A tryptophan sits on a helix of our target, a tetratricopeptide repeat-containing protein, offering a broad aromatic surface in a site rich in polar and acidic side chains.

The target's sequence: MTQHEDLDAELDNRITMLVEAGNIHHDNANVTDALAAYQQAWALLPEPKMAWSVTGWVAACLYSACFDLQNFAAAKTWGEIALAANSSAIDTAPLIDLGMACYELKEYDAALNYFAQAWHYGQRRAFQGRPQKYLDYFLQNRTDPSSG

The starting design, a 72-residue minibinder: MIREVIEKFYDKAPKKSRDRNNLGHYLYKLQRAYYSKNDEELELWLEKLRKFFKKNGLSDEELEEFLEALKE

Folding the sequences together gives this model.
């Protein structure tokens, strides 16, 4: 286990119900309603919000809704929170999420850096299930060690 | 741990990032309930995981594979 703590059962259940309601809205393409439900779950987290095992889960859901609404600045912020809450060094999903948000913001150096970090741990598999353009961008632009 | 379990069955796991995130959370909660010997929590999260698998087109056999790997 990492440094995170579990919420008490009642609060954990309330947050879980809100995230699950958000997921239902998200699956039905009601992304604005999904975002609202995820935001309610986030608001219920006690301070410090980074102390809890569920924090990364909620932040990643908020990332996904913001990204789907094309609010890439908000997605980037939630992706940073999800990465900071990440308890596993080999979990590349937050790194890819951040790279994608940075790419869409035209912050290409930052995107390349996040993609490179994900590649270090997961190689091509880190990009699986994501739009092909992000892997293509990384492969075309990654730094060649022979140049440095 | 949880990422290693998902990676072991990567081809069977959901492809959308949000669904994979949800899978990871459900597996984490189930593992925590198992090691804390909390039978009520264990049943709760197992039922949530069964519903998640059914919704995502994953079979009961695939669920059992994830559960066995989680115990390792």
């Amino acid at each position: 286990m990492t440094q995170h703590e579990d919420l008490d059962a009642e609060l954990d259940n309330r947050i879980t119900m809100l995230v699950e309601a958000g997921n239902i809205h998200h699956d039905n393409a009601n992304v604005t309603d999904a975002l609202a439900a995820y935001q309610q779950a986030w608001a219920l987290l006690p301070e410090p919000k980074m102390a809890w095992s569920v924090t990364g889960w909620v932040a990643a859901c908020l990332y996904s809704a913001c990204f789907d609404l094309q609010n890439f600045a908000a997605a980037k912020t939630w992706g940073e929170i999800a990465l900071a809450a990440n308890s596993s060094a080999i979990d590349t999903a937050p790194l890819i999420d951040l790279g994608m948000a940075c790419y869409e913001l035209k912050e290409y150096d930052a995107a390349l850096n996040y993609f490179a970090q994900a590649w270090h741990y997961g190689q091509r598999r880190a990009f699986q299930g994501r739009p092909q353009k992000y892997l293509d961008y990384f492969l075309q632009n990654r730094t060649d060690p022979s140049s440095g | 741990m949880i990422r290693e379990v998902i990676e072991k069955f990567y081809d069977k796991a959901p492809k959308k990032s949000r669904d994979r995130n949800n899978l990871g959370h459900y597996l984490y909660k189930l593992q925590r309930a198992y090691y804390s010997k909390n039978d009520e929590e264990l049943e709760l999260w197992l039922e949530k995981l069964r519903k998640f698998f059914k919704k995502n087109g994953l079979s009961d056999e695939e669920l059992e594979e994830f559960l066995e790997a989680l115990k390792e």

Every structure and binding effect here is computed, and none is measured. Each candidate changes the template, the best design so far. Residues belong to the binder unless marked as the target's, like that tryptophan, target W57.

## Swapping arginines and rings

Is R3->Y + R18->Y + H25->N + Y26->R going to bind worse? R3 and R18 form salt bridges with target D91 and D27, H25 rests against target W57, and Y26 hydrogen-bonds to target E20.

Yes, much worse, by prediction. Y3 loses its bridge, Y18 hydrogen-bonds to target D27, N25 still meets the tryptophan, and R26 pairs with target E20. Losing the rings at 25 and 26 may matter, though neither change is isolated.

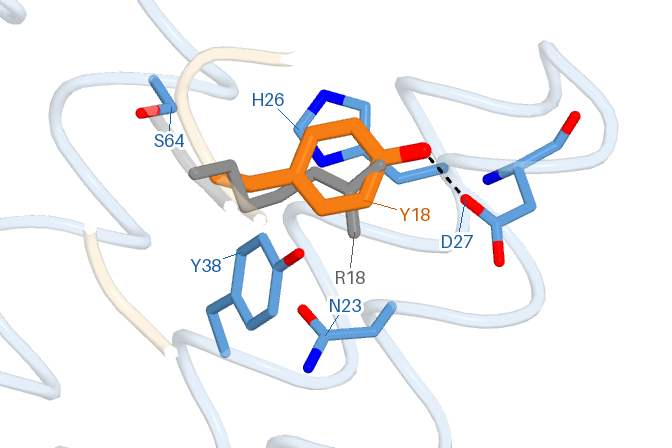
R18->Y near target H26 and D27, with the old side chain gray, the new one orange and target residues blue. Only one of the repeated predictions is pictured each time, with dashes for its possible hydrogen bonds; the text counts only contacts that most of the models share.

## A greasier second helix

Is S17->L + R18->V + N22->M + R32->K positive, negative or null for affinity? S17 grazes target R130, R18 and R32 pair with target D27 and D6, and N22 hydrogen-bonds to target N23 and W57.

Strongly negative, the prediction says. L17, V18 and M22 all find packing, but both salt bridges and the hydrogen bonds from 22 disappear. Nonpolar contact seems a poor substitute here.

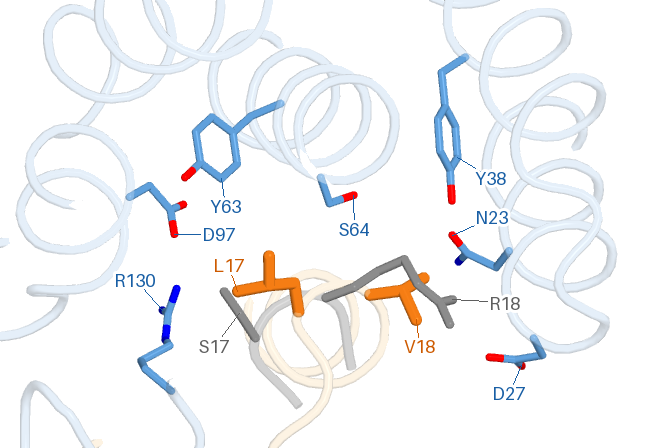
R18->V + S17->L near target N23, D27, Y63 and R130.

## Less positive charge

Would R3->M + R18->A + Y26->F + K48->D help or hurt? The arginines pair with target D91 and D27, while Y26 and K48 share target E20.

It is predicted to hurt. All four links to acids vanish and the binder shifts, suggesting that some of them hold it in position.

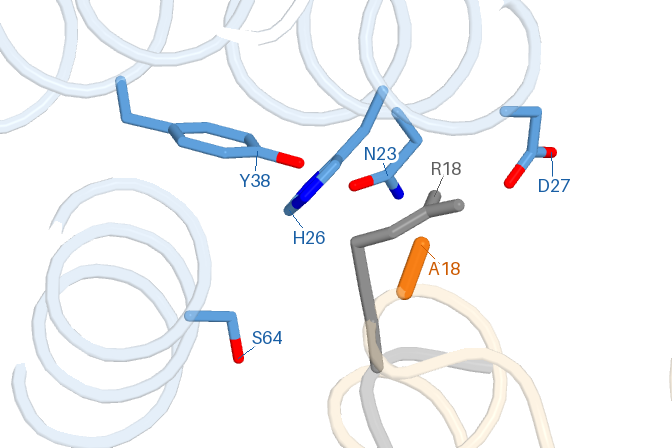
R18->A near target N23, H26 and D27.

## Two acids, two hydroxyls

True or false: would R3->E + R18->Y + N21->D + N22->T cost binding? Alongside the arginines' bridges to target D91 and D27, both asparagines hydrogen-bond to target W57.

False; predicted binding improves, and this becomes the template. Y18 lies against target N23, H26, C61 and S64 and hydrogen-bonds to target D27. T22 retains the hydrogen bonds to target N23 and W57 and adds packing on the latter. D21 touches target A60, and E3 loses steady contact. Combining packing with hydrogen bonding may explain the gain, although Y18 also appears in the first candidate.

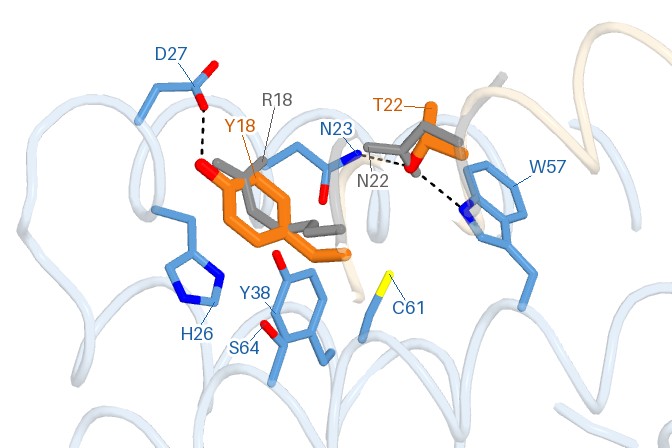
R18->Y + N22->T near target N23, H26, D27 and W57.

## Longer side chains

How does binding shift, if at all, with S17->Q + H25->Y + K29->R + L44->K? S17 skims the target, H25 covers target V54 and W57, K29 pairs with target D12, and L44 has no stable partner.

Predicted binding shifts upward, and all four changes join the template. Y25 and R29 keep the old partners, while Q17 and K44 add hydrogen bonds to target R130 and N13. Extra reach plausibly helps.

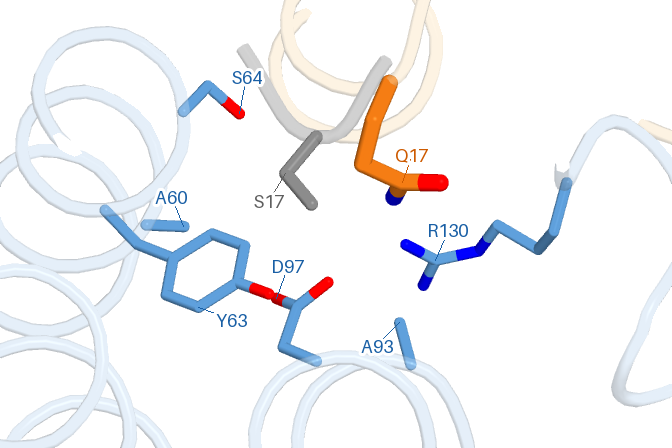
S17->Q near target D97 and R130.

## Removing two tyrosines

Does I6->T + Y10->K + Y28->G + R32->K improve binding, or is it a liability? I6 has no lasting contact, Y10 brushes target Q128, Y28 leans on target S53, and R32 pairs with target D6.

Neither; it is predicted to be neutral, so the template stays. K32 keeps the bridge. The tyrosine contacts and E7's bridge to target R125 go, and appear dispensable.

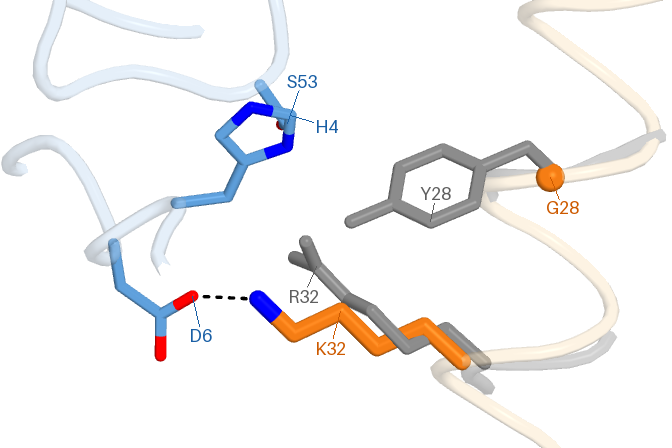
R32->K + Y28->G near target D6 and S53.

## Branched chains and a histidine

Will Q17->V + Y18->H + Y25->I + K55->R bind worse? Q17 bonds to target R130, Y18 and K55 share target D27, and Y25 spans target V54 and W57.

Yes, modelled binding weakens. H18 and R55 still engage target D27, but V17 trades its hydrogen bond for packing and I25 loses target V54. Either loss could contribute, as could the smaller ring at 18.

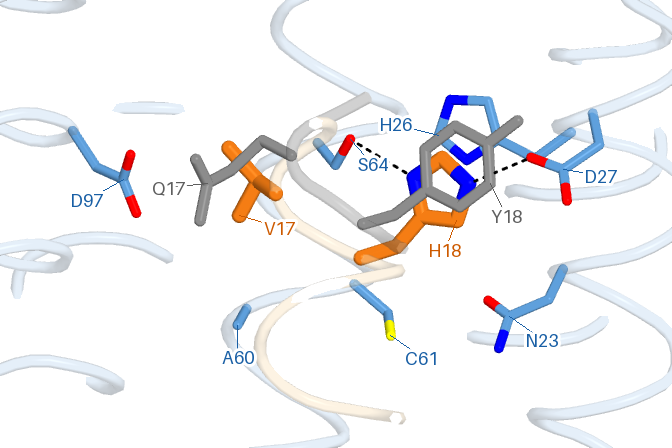
Y18->H + Q17->V near target H26, D27, A60 and S64.

## Relocating aromatic rings

How does E3->L + D21->Y + Y28->H + R29->Y rate for affinity? E3 grazes target I90, D21 sits by target A60 and D97, Y28 touches target S53, and R29 bridges to target D12.

Negative, as computed. Y21 gains packing and a hydrogen bond to target D97, while L3 and H28 make no steady contact. Y29 bonds to target S53, and giving up the salt bridge may outweigh these gains.

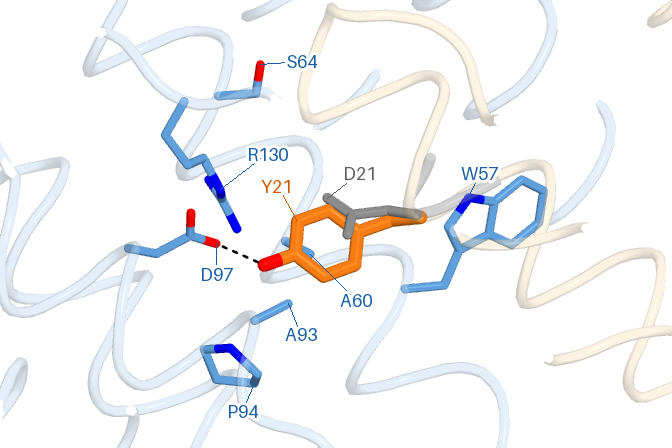
D21->Y near target A60, A93 and D97.

## New neighbors for the tryptophan

Would E7->L + K15->V + T22->I + Y25->R help or hurt? E7 pairs with target R125, K15 skims target G129, and T22 and Y25 both meet target W57.

The expected effect is to hurt. R25 adds links to target D12 and S53, but L7 and I22 offer only packing, and V15 has no partner. Isoleucine lacks threonine's hydroxyl, so the missing hydrogen bonds at 22 are a likely cost.

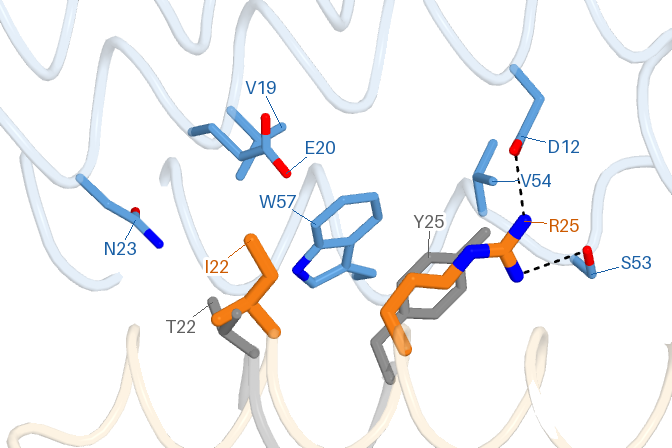
Y25->R + T22->I near target D12, N23 and W57.

## Leucines at the center

True or false: would D21->L + Y25->L + R29->A + K44->H sacrifice binding? The outgoing residues contact target A60, W57, D12 and N13, respectively.

True, and the predicted loss is large. No reliable bound arrangement emerges, so there are no new contacts to interpret. Removing the tyrosine and both basic side chains together may simply be too much.

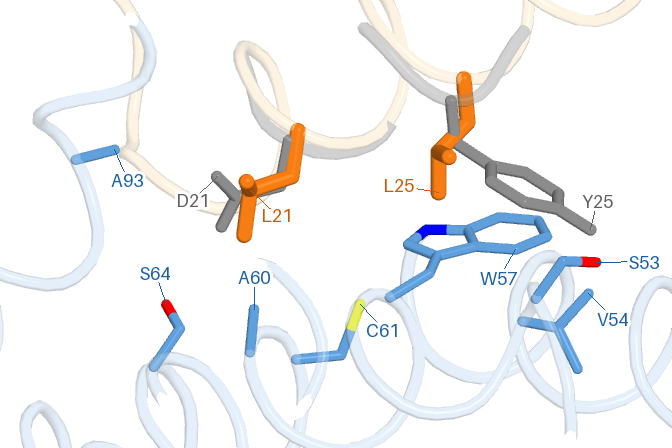
D21->L + Y25->L with target V54, W57 and A60.

## Trimming positions 9 and 28

Does binding shift with F9->N + Y28->G? F9 has no stable target partner, and Y28 rests on target S53.

Predicted binding hardly moves. Neither replacement holds a contact, which again suggests that the ring at 28 is optional.

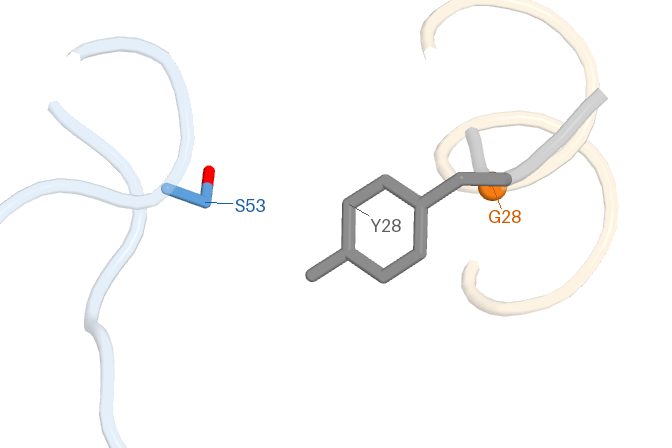
Y28->G beside target S53.

## Charges at 26 and 44

Is Y26->R + K44->E an improvement or a liability? Y26 hydrogen-bonds to target E20 and lies against target W57, while K44 bonds to target N13.

It is a major predicted liability. R26 bridges to target E20 but leaves the tryptophan, and E44 scarcely reaches target N13. Both candidates with R26 fare very poorly, hinting that charge cannot replace this ring. An extra acid facing an acidic surface may also hurt.

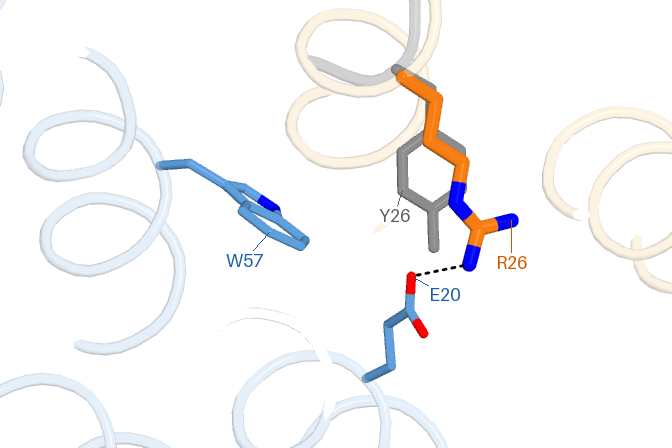
Y26->R near target E20 and W57.

## The first helix and its loop

Is Y10->K + P14->G going to weaken binding? Y10 only brushes target Q128, and P14, in the loop, has no lasting contact.

No, it is predicted to bind about equally. Neither new residue engages the target, and E7's bridge to target R125 again goes without apparent cost.

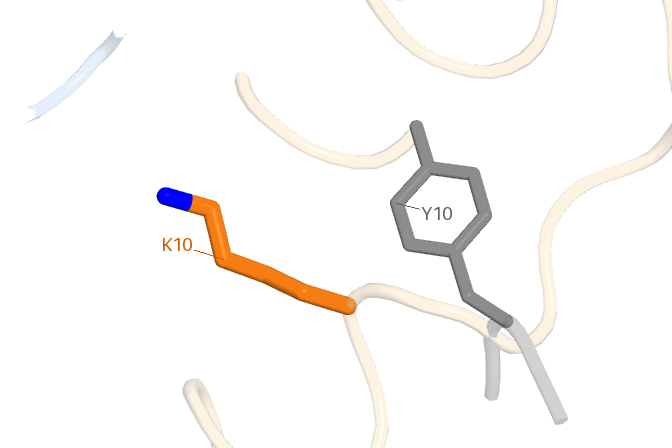
Y10->K, with the old binder laid onto the new pose and no target residue close enough to draw.

## Trading polar partners

Is E7->S + Q17->N + Y28->R + R32->S positive, negative or null? These positions touch target R125, R130, S53 and D6, in that order.

Null, by prediction. S7 hydrogen-bonds to target R125 and Q128, N17 bonds to target D97 and R130, and R28 pairs with target D91. These links may offset the bridges lost at 7 and 32.

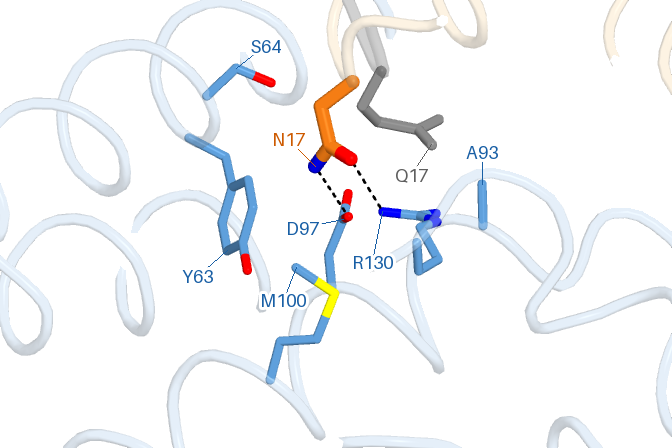
Q17->N near target D97 and R130.

## Positions 2 and 42

Would I2->V + L42->A help or hurt? Neither I2, in the first helix, nor L42, in the third, steadily touches the target.

Neither, really, as modelled. The smaller replacements also stay off the interface, which probably explains it.

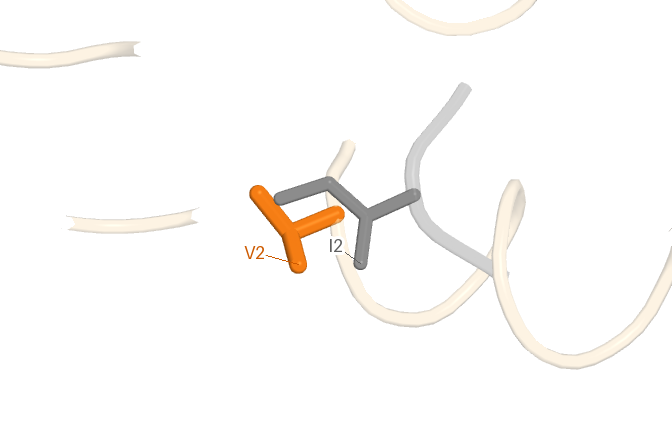
I2->V, with no target residue close enough to draw.

## Positions 49 and 56

True or false: would L49->A + N56->H cost binding? Both positions lie in the third helix, without stable target contacts.

False; computed binding rises, making this the template. Neither replacement engages the target. D11 gains a salt bridge to target R125, but the contacts don't explain how these changes bring that about.

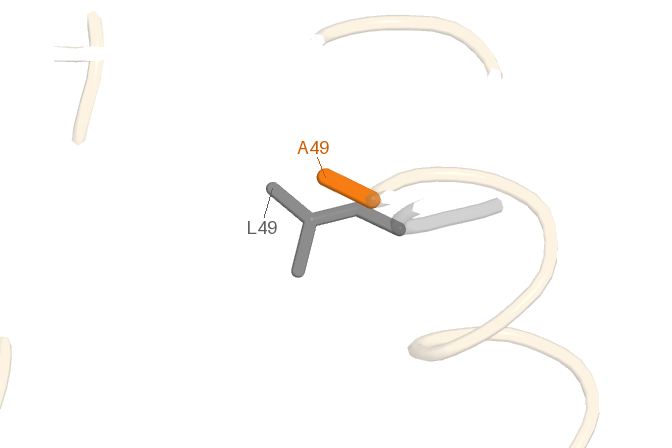
L49->A, with no target residue near enough to show.

## A smaller ring, a different base

Which way, if any, does Y18->H + R29->K shift binding? Y18 nestles against target N23, H26 and S64 and bonds to target D27, while R29 pairs with target D12.

Downward, in the prediction. K29 keeps the bridge, and H18 bonds to target H26 and D27 but misses target S64 and the backbone of target D27. Both candidates with H18 lose ground, so tyrosine's reach may matter, though neither isolates it.

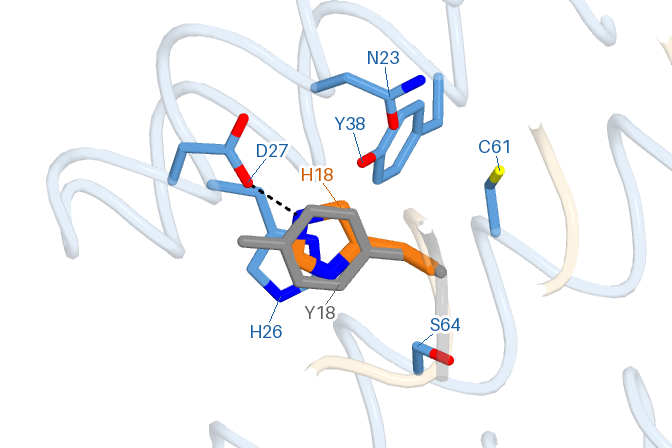
Y18->H near target H26, D27 and S64.

## What this target wants

The best design carries R3->E + S17->Q + R18->Y + N21->D + N22->T + H25->Y + K29->R + L44->K + L49->A + N56->H. It is predicted to bind far better than the start, with a confidently modelled interface.

Its sequence: MIEEVIEKFYDKAPKKQYDRDTLGYYLYRLQRAYYSKNDEELEKWLEKARKFFKKHGLSDEELEEFLEALKE

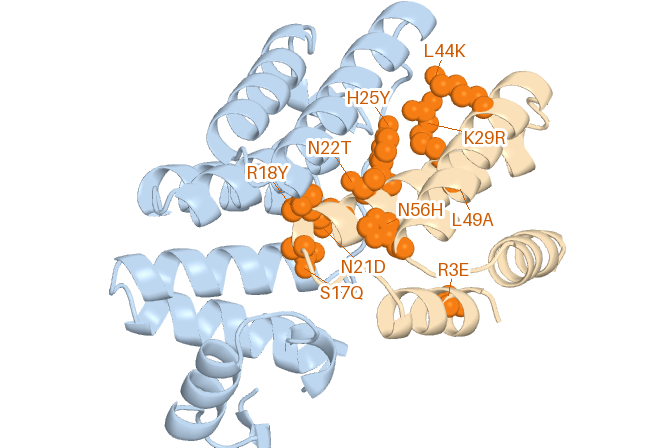
The final complex, with the target pale blue, the binder pale orange and side chains that differ from the start as orange spheres.

The predictions favor a second helix that combines packing with hydrogen bonds. That means tyrosine at 18 against target H26 and D27, threonine at 22 bonding to target N23 and W57, and tyrosines at 25 and 26 around the tryptophan, the latter also reaching target E20. Around this core they favor an amide at 17 for target R130, and basic side chains at 29, 44, 48 and 55 for target D12, N13, E20 and D27. Because the changes come in groups, each preference is an inference.

Positions 10, 28 and 32 look tolerant. The predictions argue against purely nonpolar side chains at 18 and 22, giving up the rings at 25 and 26, and leaving target D12, E20 or D27 without a partner.